User: The target is a bacterial corrinoid adenosyltransferase.

Target sequence: MTSRQGLVMVNTGPGKGKTTAALGAALRAAGQGLQVAIVQFIKNAPTGELTALENVPGIEIRQLGLGRIVSPERAEGHRAAAEAAWRECRAMAASGDWDMIVFDEICVALHYGLISSEEVLALVRNRPAGLHMILTGRHCPKDVLAEADTVTHMDAVRHHLSAGVKAQPGVEY

Starting minibinder: RLTRRERREEREERRERLRERAVEFARERFSEFKSIGMSEEEFEKRFLEFIDDFGGPETEEEAKAMLEFFFAIELRKARRQ

A model of the two together, with the target as the first chain:
């Protein structure tokens, strides 16, 4: 009945803000009563914004992705972990339980060949009509970008690290 | 006795030093990686991006594992060409 059209949005590029902007969109959606999943596809050190979002009604964070690369043997297991995470992402998208899914750092997994563009394109093309998807990460492949309704490319116009200023708490970590 | 903030800063400085060590490992072993068909400068640039994408190493052993993983990825790409 509603005319809501699920959008595919990509935040990519070398600059800051890709994930932060997606989490802001998730917060906005939850504020409107939408059910939002945030899938952390590359499991990095915890960030302050993800910690802050754990207690927001309507937002669920799932850490389905790769762990730390701690040994060569663990690295081969990362490919299997990516496949398992992707199977769960497909199930989540098909479930009807979500109004928005944020695939955090999925473009990184695509770039390094841990997930194929064909699989992501199939998911995007076959998504339920009302499901919003946000894909983040540098190096998003061009074929995935071509399927997005909105692409935001964050450029690194000026960066304090290039000027010799060290990483700052609350900014980089 | 260190504050909570100062302890975080020490961990981040250690991670930055390990990032630099990882690049040094790549330089030391670049002759082994020439089969990719990539210049040393480009290899180091891409490896550094890979390190940042995966959150950086917390030990030298992690840095070495990341280098091996990165090389395996780039080798597969080169063989597909």
């Amino acid at each position: 009945m509603t005319s809501r059209q699920g959008l595919v949005m990509v935040n990519t590029g070398p600059g800051k803000g890709k994930t932060t902007a997606a989490l802001g969109a998730a917060l906005r959606a939850a504020g409107q009563g939408l059910q939002v999943a945030i899938v952390q596809f590359i499991k990095n050190a915890p960030t302050g914004e993800l910690t802050a979002l754990e207690n927001v009604p309507g937002i669920e964070i799932r850490q389905l992705g790769l762990g730390r690369i701690v040994s060569p043997e663990r690295a081969e297991g990362h490919r299997a972990a990516a496949e398992a995470a992707w199977r769960e992402c497909r199930a989540m998208a098909a479930s009807g339980d979500w109004d928005m899914i944020v695939f955090d750092e999925i473009c990184v997994a695509l770039h390094y060949g841990l997930i194929s563009s064909e699989e992501v394109l199939a998911l995007v093309r076959n998504r339920p009509a009302g499901l919003h998807m946000i894909l983040t990460g540098r190096h998003c492949p061009k074929d995935v970008l071509a399927e997005a309704d909105t692409v935001t490319h964050m450029d690194a116009v000026r960066h304090h690290l290039s000027a010799g200023v060290k990483a700052q708490p609350g900014v980089e970590y | 006795r260190l504050t909570r903030r100062e302890r975080r800063e020490e961990r981040e400085e250690r991670r930055e030093r390990l990032r630099e060590r990882a690049v040094e490992f790549a330089r030391e072993r670049f002759s082994e990686f020439k089969s990719i068909g990539m210049s040393e400068e480009e290899f180091e640039k891409r490896f550094l991006e890979f390190i940042d994408d995966f959150g950086g190493p917390e030990t030298e052993e992690e840095a070495k594992a990341m280098l091996e993983f990165f090389f395996a990825i780039e080798l597969r790409k080169a063989r597909r060409q």

Model: All structures and binding effects here are computed predictions, not experimental measurements.

User: The first step is p.Asp53Asn/p.Phe69Trp/p.Arg76Lys. Binder Asp53 contacts target Val108 and Tyr112 and forms a salt bridge with Arg138. Binder Phe69 rests on target Ile69 and Ala75, and binder Arg76 sits near target Arg79.

Model: Predicted binding is reduced, so the starting design remains the parent. Asn53 keeps the hydrogen bond to target Tyr112 but loses the salt bridge, which binder Glu49 takes over. Trp69 trades target Ala75 for Pro72, and Lys76 makes no lasting contact. The lost charge or the larger ring may be responsible.

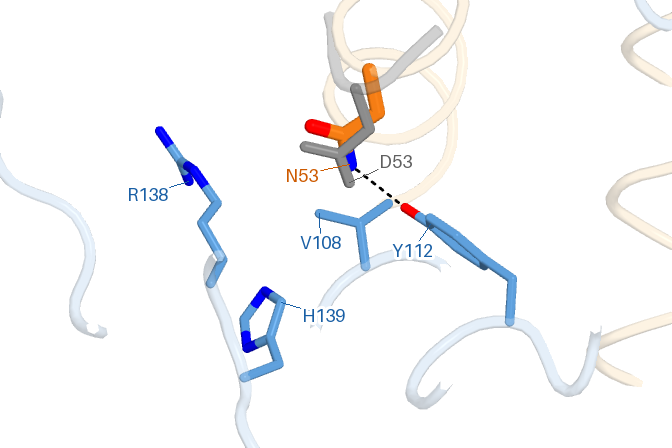
p.Asp53Asn near target Tyr112 and Arg138, with the old side chain gray, the new one orange and target residues blue. These views use one predicted model apiece and draw its polar contacts as dashes; the text follows the consensus of the predictions, so the two can differ.

User: What about p.Glu58Asp/p.Glu61Gln/p.Glu62Leu? Glu58 lies against target Arg68, Glu61 grazes target Val70, and Glu62 pairs with Arg68 while touching Val70.

Model: This is predicted to weaken binding. Asp58 hardly reaches target Arg68, Gln61 loses contact, and Leu62 cannot form a salt bridge. That arginine probably favors an acidic partner long enough to reach it.

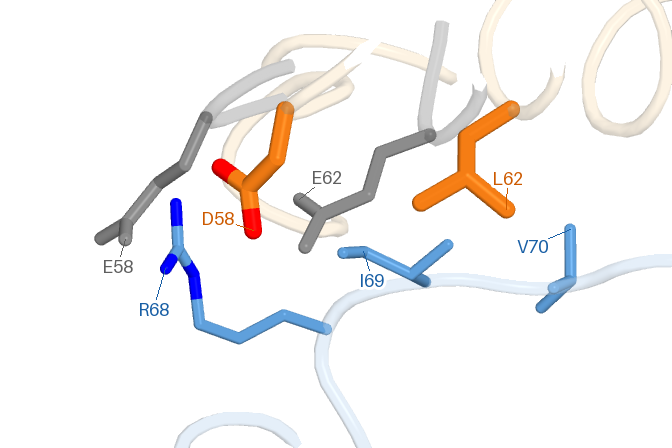
p.Glu62Leu and p.Glu58Asp beside target Arg68, Ile69 and Val70.

User: And p.Lys64Glu? Lys64 has no stable contact with the target.

Model: Predicted binding is essentially unchanged, and the parent stays. Glu64 makes no stable contact either, which likely explains why reversing the charge matters little.

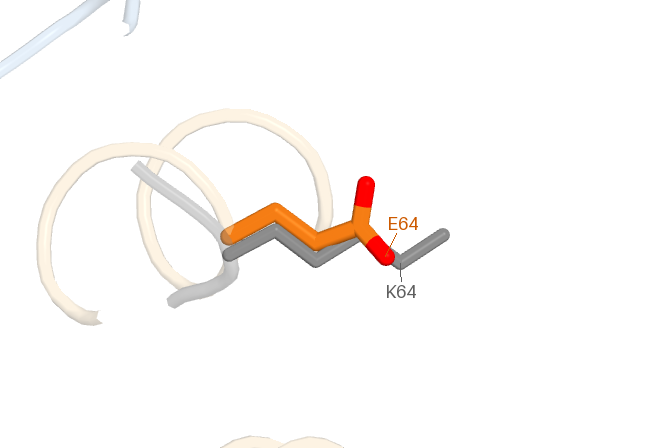
p.Lys64Glu, with no target residue close enough to draw.

User: Next is p.Glu61Arg, where the glutamate only brushes target Val70.

Model: Predicted binding stays about the same, so the substitution is not kept. Arg61 also just brushes target Val70, with no charged partner in this pose.

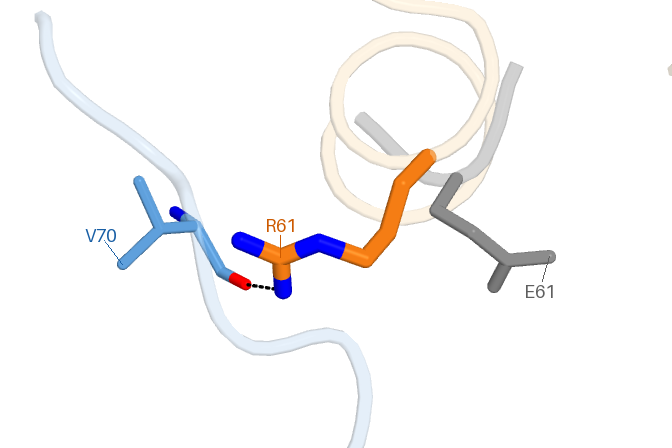
p.Glu61Arg beside target Val70.

User: What does p.Arg8Phe/p.Phe54Met/p.Lys77Arg do? Arg8 grazes target Tyr173, Phe54 packs against target Ile42, Leu66, Ile69 and Tyr112, and Lys77 barely reaches target His111.

Model: It is predicted to strengthen binding and becomes the parent. Phe8 lies against target Ala167, Glu172 and Tyr173, and binder Arg4 and Arg5 also settle on that tyrosine. Arg77 hydrogen-bonds to the target's His111 backbone and touches Tyr112, while Met54 retains only target Ile42. The new anchors on helices 1 and 3 plausibly help, though their contributions cannot be separated.

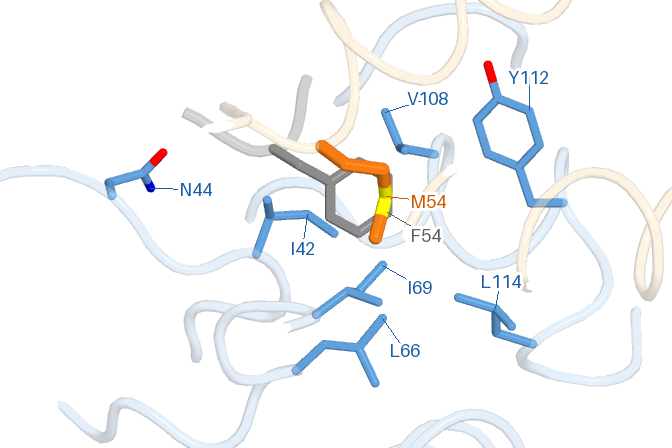
p.Phe54Met among target Ile42, Leu66, Ile69 and Tyr112.

User: Consider p.Arg4Leu/p.Glu49Asn/p.Arg76Leu. Arg4 rests on target Tyr173, Glu49 skims target Tyr112, and Arg76 lies against the like-charged target Arg79.

Model: Predicted binding is reduced. Leu4 and Asn49 keep similar contacts, Leu76 scarcely touches target Arg79, and binder Asp53 loses its salt bridge to target Arg138. Any relief from charge repulsion seems outweighed by these losses.

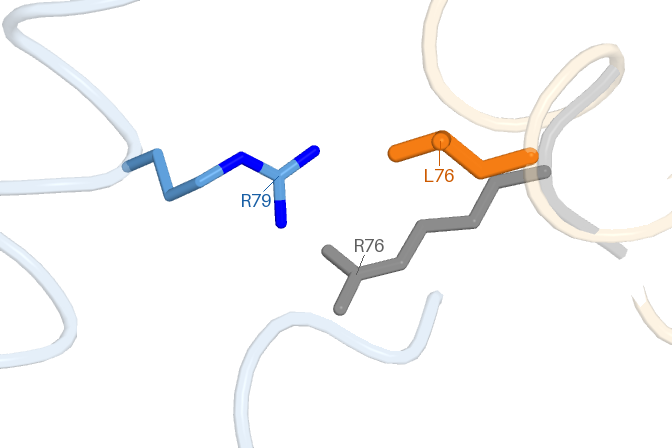
p.Arg76Leu next to target Arg79.

User: How about p.Ala65Gly/p.Phe69Leu/p.Ala72Leu, all in helix 3? Ala65 touches target Ile69, Ser71 and Pro72. Phe69 touches target Ile69, Ala75, His78 and Leu114, while Ala72 has no steady partner.

Model: Predicted binding is improved, making this the parent. Gly65 only skims the surface, Leu69 sits on target His78, and Leu72 reaches target Ala75. Binder Ile73 also gains target Leu114. Less bulk at 65 and 69 with more at 72 may seat the helix better, even though some contacts disappear.

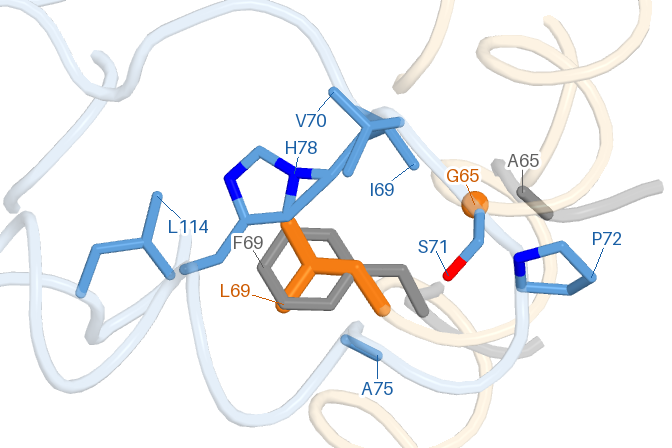
p.Phe69Leu and p.Ala65Gly near target Ile69, Pro72, Ala75 and His78.

User: Then comes p.Phe50Val/p.Glu61Asp/p.Glu68Leu. Phe50 packs against target Tyr112, Glu61 grazes target Val70 and Ser71, and Glu68 grazes target Ala75.

Model: Predicted binding is greatly reduced. Val50 still touches target Tyr112 and Asp61 stays peripheral. Leu68 meets target Pro72 and His78, but binder Leu69 loses His78 and binder Arg77 loses its hydrogen bond. Leu68 may displace helix 3, and valine may poorly replace an aromatic ring.

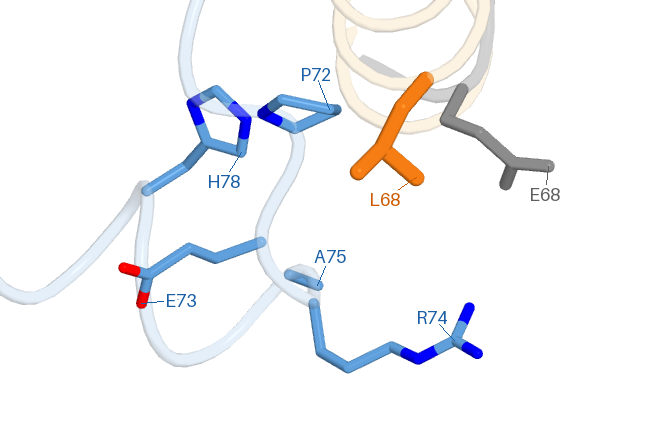
p.Glu68Leu near target Pro72, Ala75 and His78.

User: What of p.Phe8Leu/p.Gly55Lys/p.Leu69Arg? Phe8 covers target Ala167, Glu172 and Tyr173, Gly55 brushes target Lys43, and Leu69 sits on target His78.

Model: The combination is predicted to weaken binding. Lys55 gains a salt bridge to target Glu105, and Arg69 hydrogen-bonds to the target's Gly67 backbone. However, Leu8 shifts to target Pro169 and Tyr173, and binder Arg5 loses its hold on target Ala167 and Tyr173. The new polar contacts may not repay a looser helix 1 and a charge placed against target Ile69.

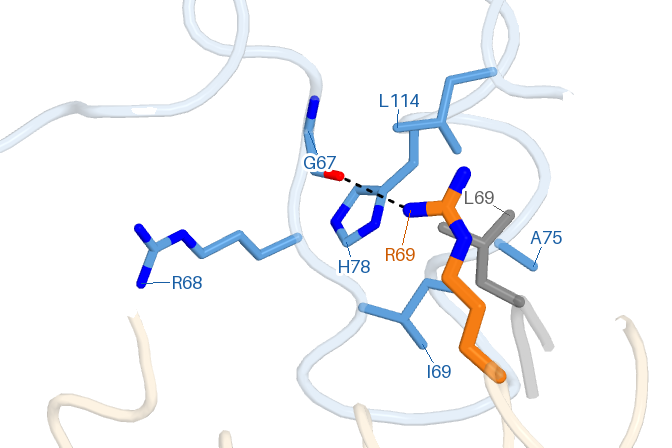
p.Leu69Arg near target Gly67, Ile69 and His78.

User: What does p.Glu61Arg do in this parent? Glu61 lightly touches target Val70 and Ser71.

Model: Here it is predicted to strengthen binding, and it is carried forward. Arg61 forms a salt bridge with target Glu73, and binder Met54 gains target Gly67. The substitution made no difference earlier, so the intervening changes probably brought Glu73 within reach.

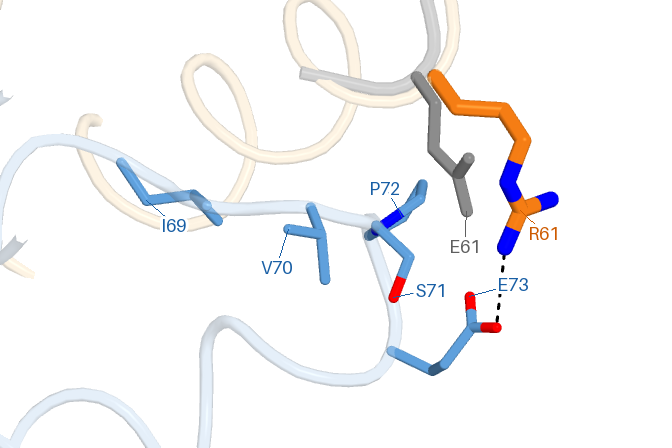
p.Glu61Arg near target Val70, Ser71 and Glu73.

User: Next is p.Met54Leu/p.Glu58Phe/p.Arg77Pro. Met54 contacts target Ile42, Gly67 and Leu114, Glu58 skims target Lys43, and Arg77 bonds to the target's His111 backbone.

Model: Predicted binding is sharply reduced, and no reliable pose emerges from which to read contacts. Proline is a likely suspect, since it disrupts helices and cannot donate that hydrogen bond, but the other substitutions may contribute.

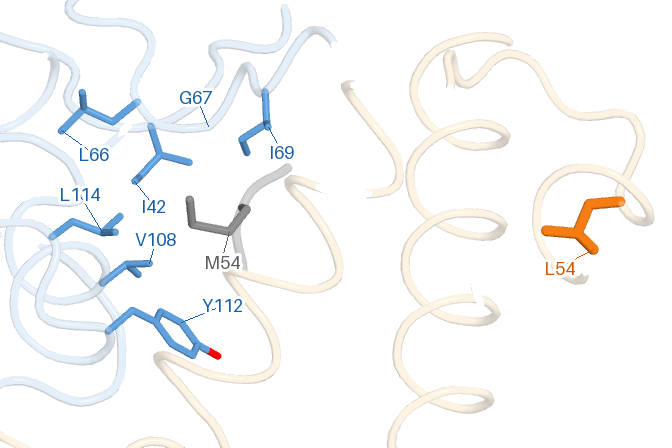
p.Met54Leu, laid onto the parent's pose, near target Ile42, Gly67 and Leu114.

User: And p.Leu72Trp alone? Leu72 lies against target Ala75 and Glu76.

Model: It is predicted to weaken binding. Trp72 rests on target Arg79 instead, and binder Met54 loses target Gly67 and Leu114. The ring is probably too large for the leucine's place and shifts the binder.

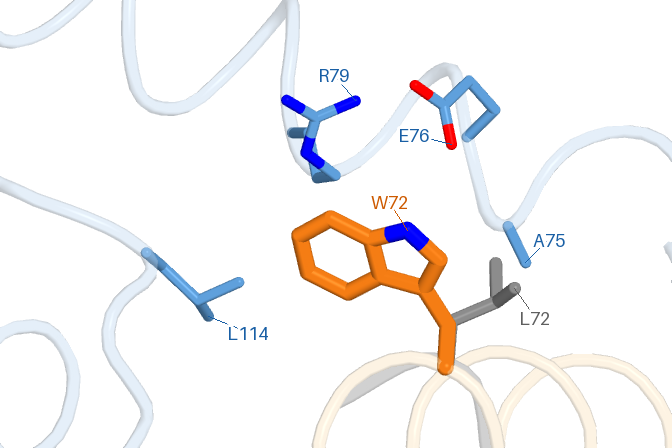
p.Leu72Trp near target Ala75, Glu76 and Arg79.

User: What about p.Arg4Ile? Arg4 now barely meets target Tyr173.

Model: Predicted binding is reduced. Ile4 packs against the tyrosine, while binder Leu72 loses target Ala75. The local contacts do not explain this result.

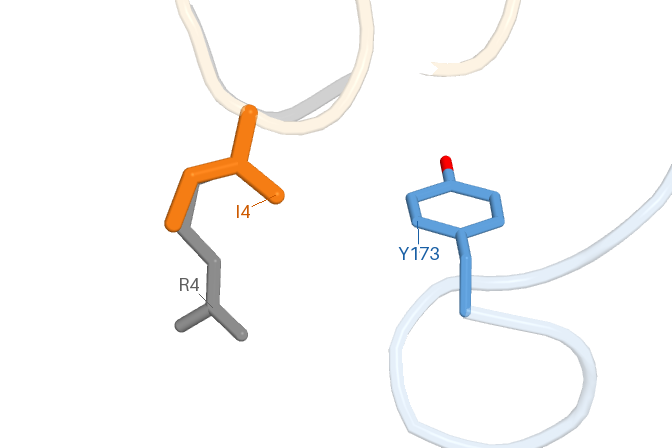
p.Arg4Ile beside target Tyr173.

User: Take p.Glu49Tyr/p.Glu58Trp/p.Met66Phe. All touch the target lightly: Glu49 at Tyr112 and His139, Glu58 at Lys43, and Met66 at Gly67 and Ile69.

Model: This is predicted to weaken binding severely, and the binder adopts a different pose. Tyr49 moves to target His159, Leu161 and Ser162, Trp58 to target Ala45, Pro46 and Tyr173, and Phe66 to target Ile42 and Gly67. The parent's arrangement probably cannot accommodate these rings together.

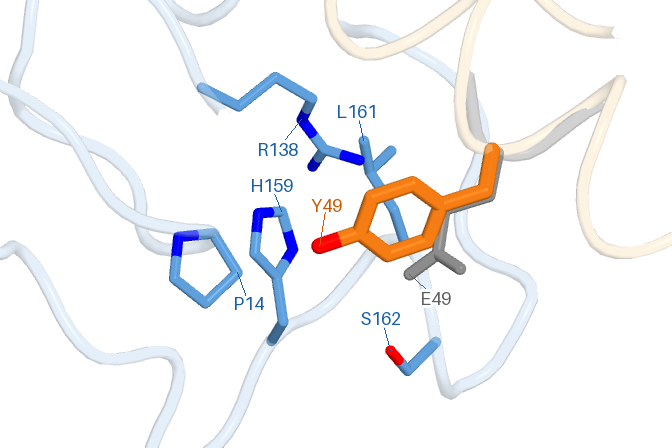
p.Glu49Tyr, with the old binder laid onto the new pose, near target His159, Leu161 and Ser162.

User: How does p.Arg77Tyr fare? Arg77 donates a hydrogen bond to the target's His111 backbone.

Model: Predicted binding is reduced. Tyr77 merely grazes target Gly113, and binder Glu62 switches from target Arg68 to Lys43. Arginine's reach and hydrogen-bonding tip seem to matter here.

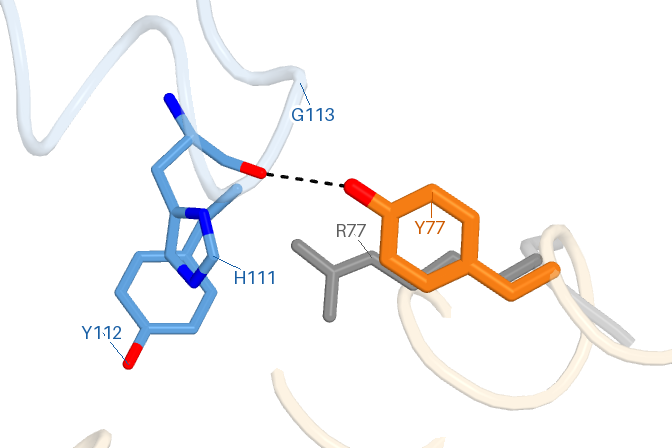
p.Arg77Tyr near target His111, Tyr112 and Gly113.

User: And p.Arg15Gln/p.Glu49Ala/p.Phe50Leu? Arg15 has no lasting contact, Glu49 skims target Tyr112 and His139, and Phe50 rests on that tyrosine.

Model: These are predicted to weaken binding. Gln15 remains unengaged, Ala49 only skims target Tyr112, and Leu50 still packs against it. Binder Met54 trades target Gly67 and Leu114 for Tyr112, perhaps because the smaller Leu50 leaves room.

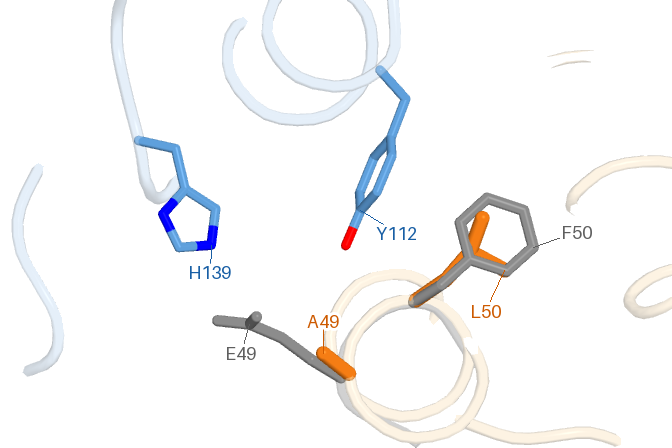
p.Phe50Leu and p.Glu49Ala near target Tyr112 and His139.

User: What happens with p.Glu58Gly/p.Arg61Gln/p.Gly65Gln? Glu58 brushes target Lys43, Arg61 pairs with target Glu73, and Gly65 skims target Ile69, Ser71, Pro72 and Ala75.

Model: Predicted binding is much reduced. Gly58 and Gln61 make no steady contact, and Gln65 presses on target Ser71. Binder Lys64 and Glu68 both leave target Pro72. The salt bridge is gone, and bulk at 65 probably lifts helix 3 away.

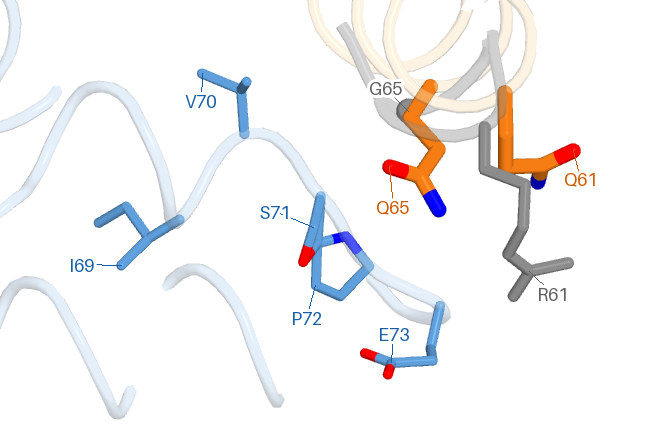
p.Gly65Gln and p.Arg61Gln near target Ser71, Pro72 and Glu73.

User: What about p.Glu62Tyr/p.Lys64Tyr/p.Arg77Trp? Glu62 pairs with target Arg68 and touches Val70, Lys64 lies on target Pro72, and Arg77 bonds to target His111.

Model: They are predicted to weaken binding substantially. Tyr62 moves to target Ser71, Tyr64 loses contact, and Trp77 packs against target His111 and Tyr112 without the hydrogen bond. Aromatic packing apparently cannot replace the polar anchors along helix 3.

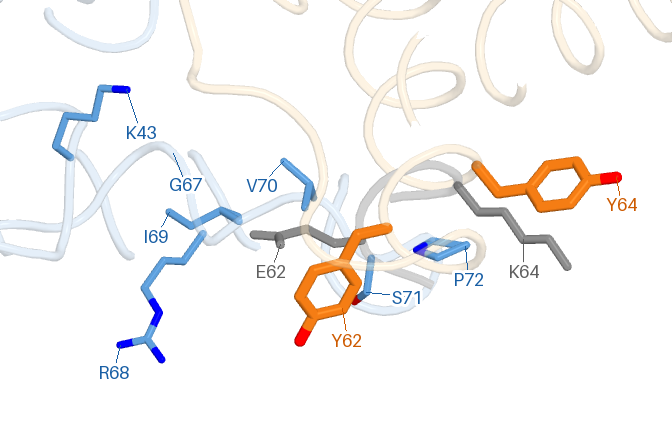
p.Glu62Tyr and p.Lys64Tyr near target Arg68, Val70, Ser71 and Pro72.

User: Which design is best overall?

Model: It is the current parent, carrying p.Arg8Phe/p.Phe54Met/p.Arg61 in place of glutamate, together with p.Ala65Gly/p.Phe69Leu/p.Ala72Leu/p.Lys77Arg. Predicted binding is greatly improved over the start, and the modelled interface is confident.

Its sequence: RLTRRERFEEREERRERLRERAVEFARERFSEFKSIGMSEEEFEKRFLEFIDDMGGPETEREAKGMLELFFLIELRRARRQ

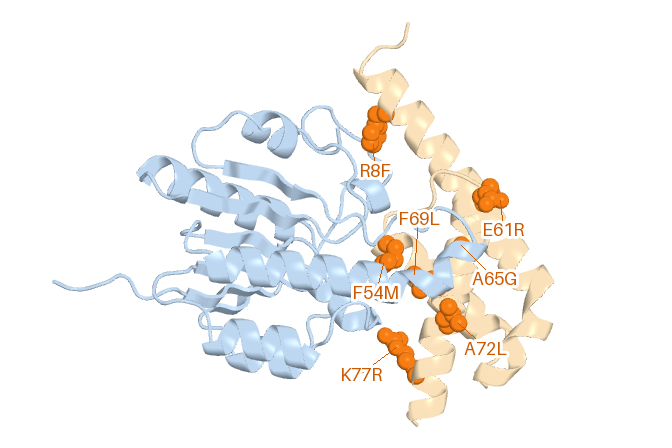
The final complex, with the target pale blue, the binder pale orange and side chains that differ from the start as orange spheres.

User: What does this target want from a binder?

Model: The predictions favor a nonpolar center with well-placed polar anchors. On helix 2, Phe50 and Asp53 hold target Tyr112, with Asp53 also bonding to target His139, while flexible Met54 meets target Ile42, Gly67 and Leu114. On helix 1, aromatic Phe8 and Arg5 engage target Tyr173.

Helix 3 suits a tiny residue at 65, leucines at 69 and 72 against the target's Ile69 and Ala75 region, and Ile73 on target Tyr112. Its anchors are Arg61 to target Glu73, Glu62 to target Arg68, and Arg77 to the target's His111 backbone. Single substitutions support Arg61, Leu72, Arg77 and keeping Arg4; the other preferences are inferred from contacts and grouped changes.

The predictions argue against tryptophan at 72, bulk at 65, shrinking Phe50, proline in helix 3, and swapping charged anchors for greasy or aromatic side chains, even when those add contacts.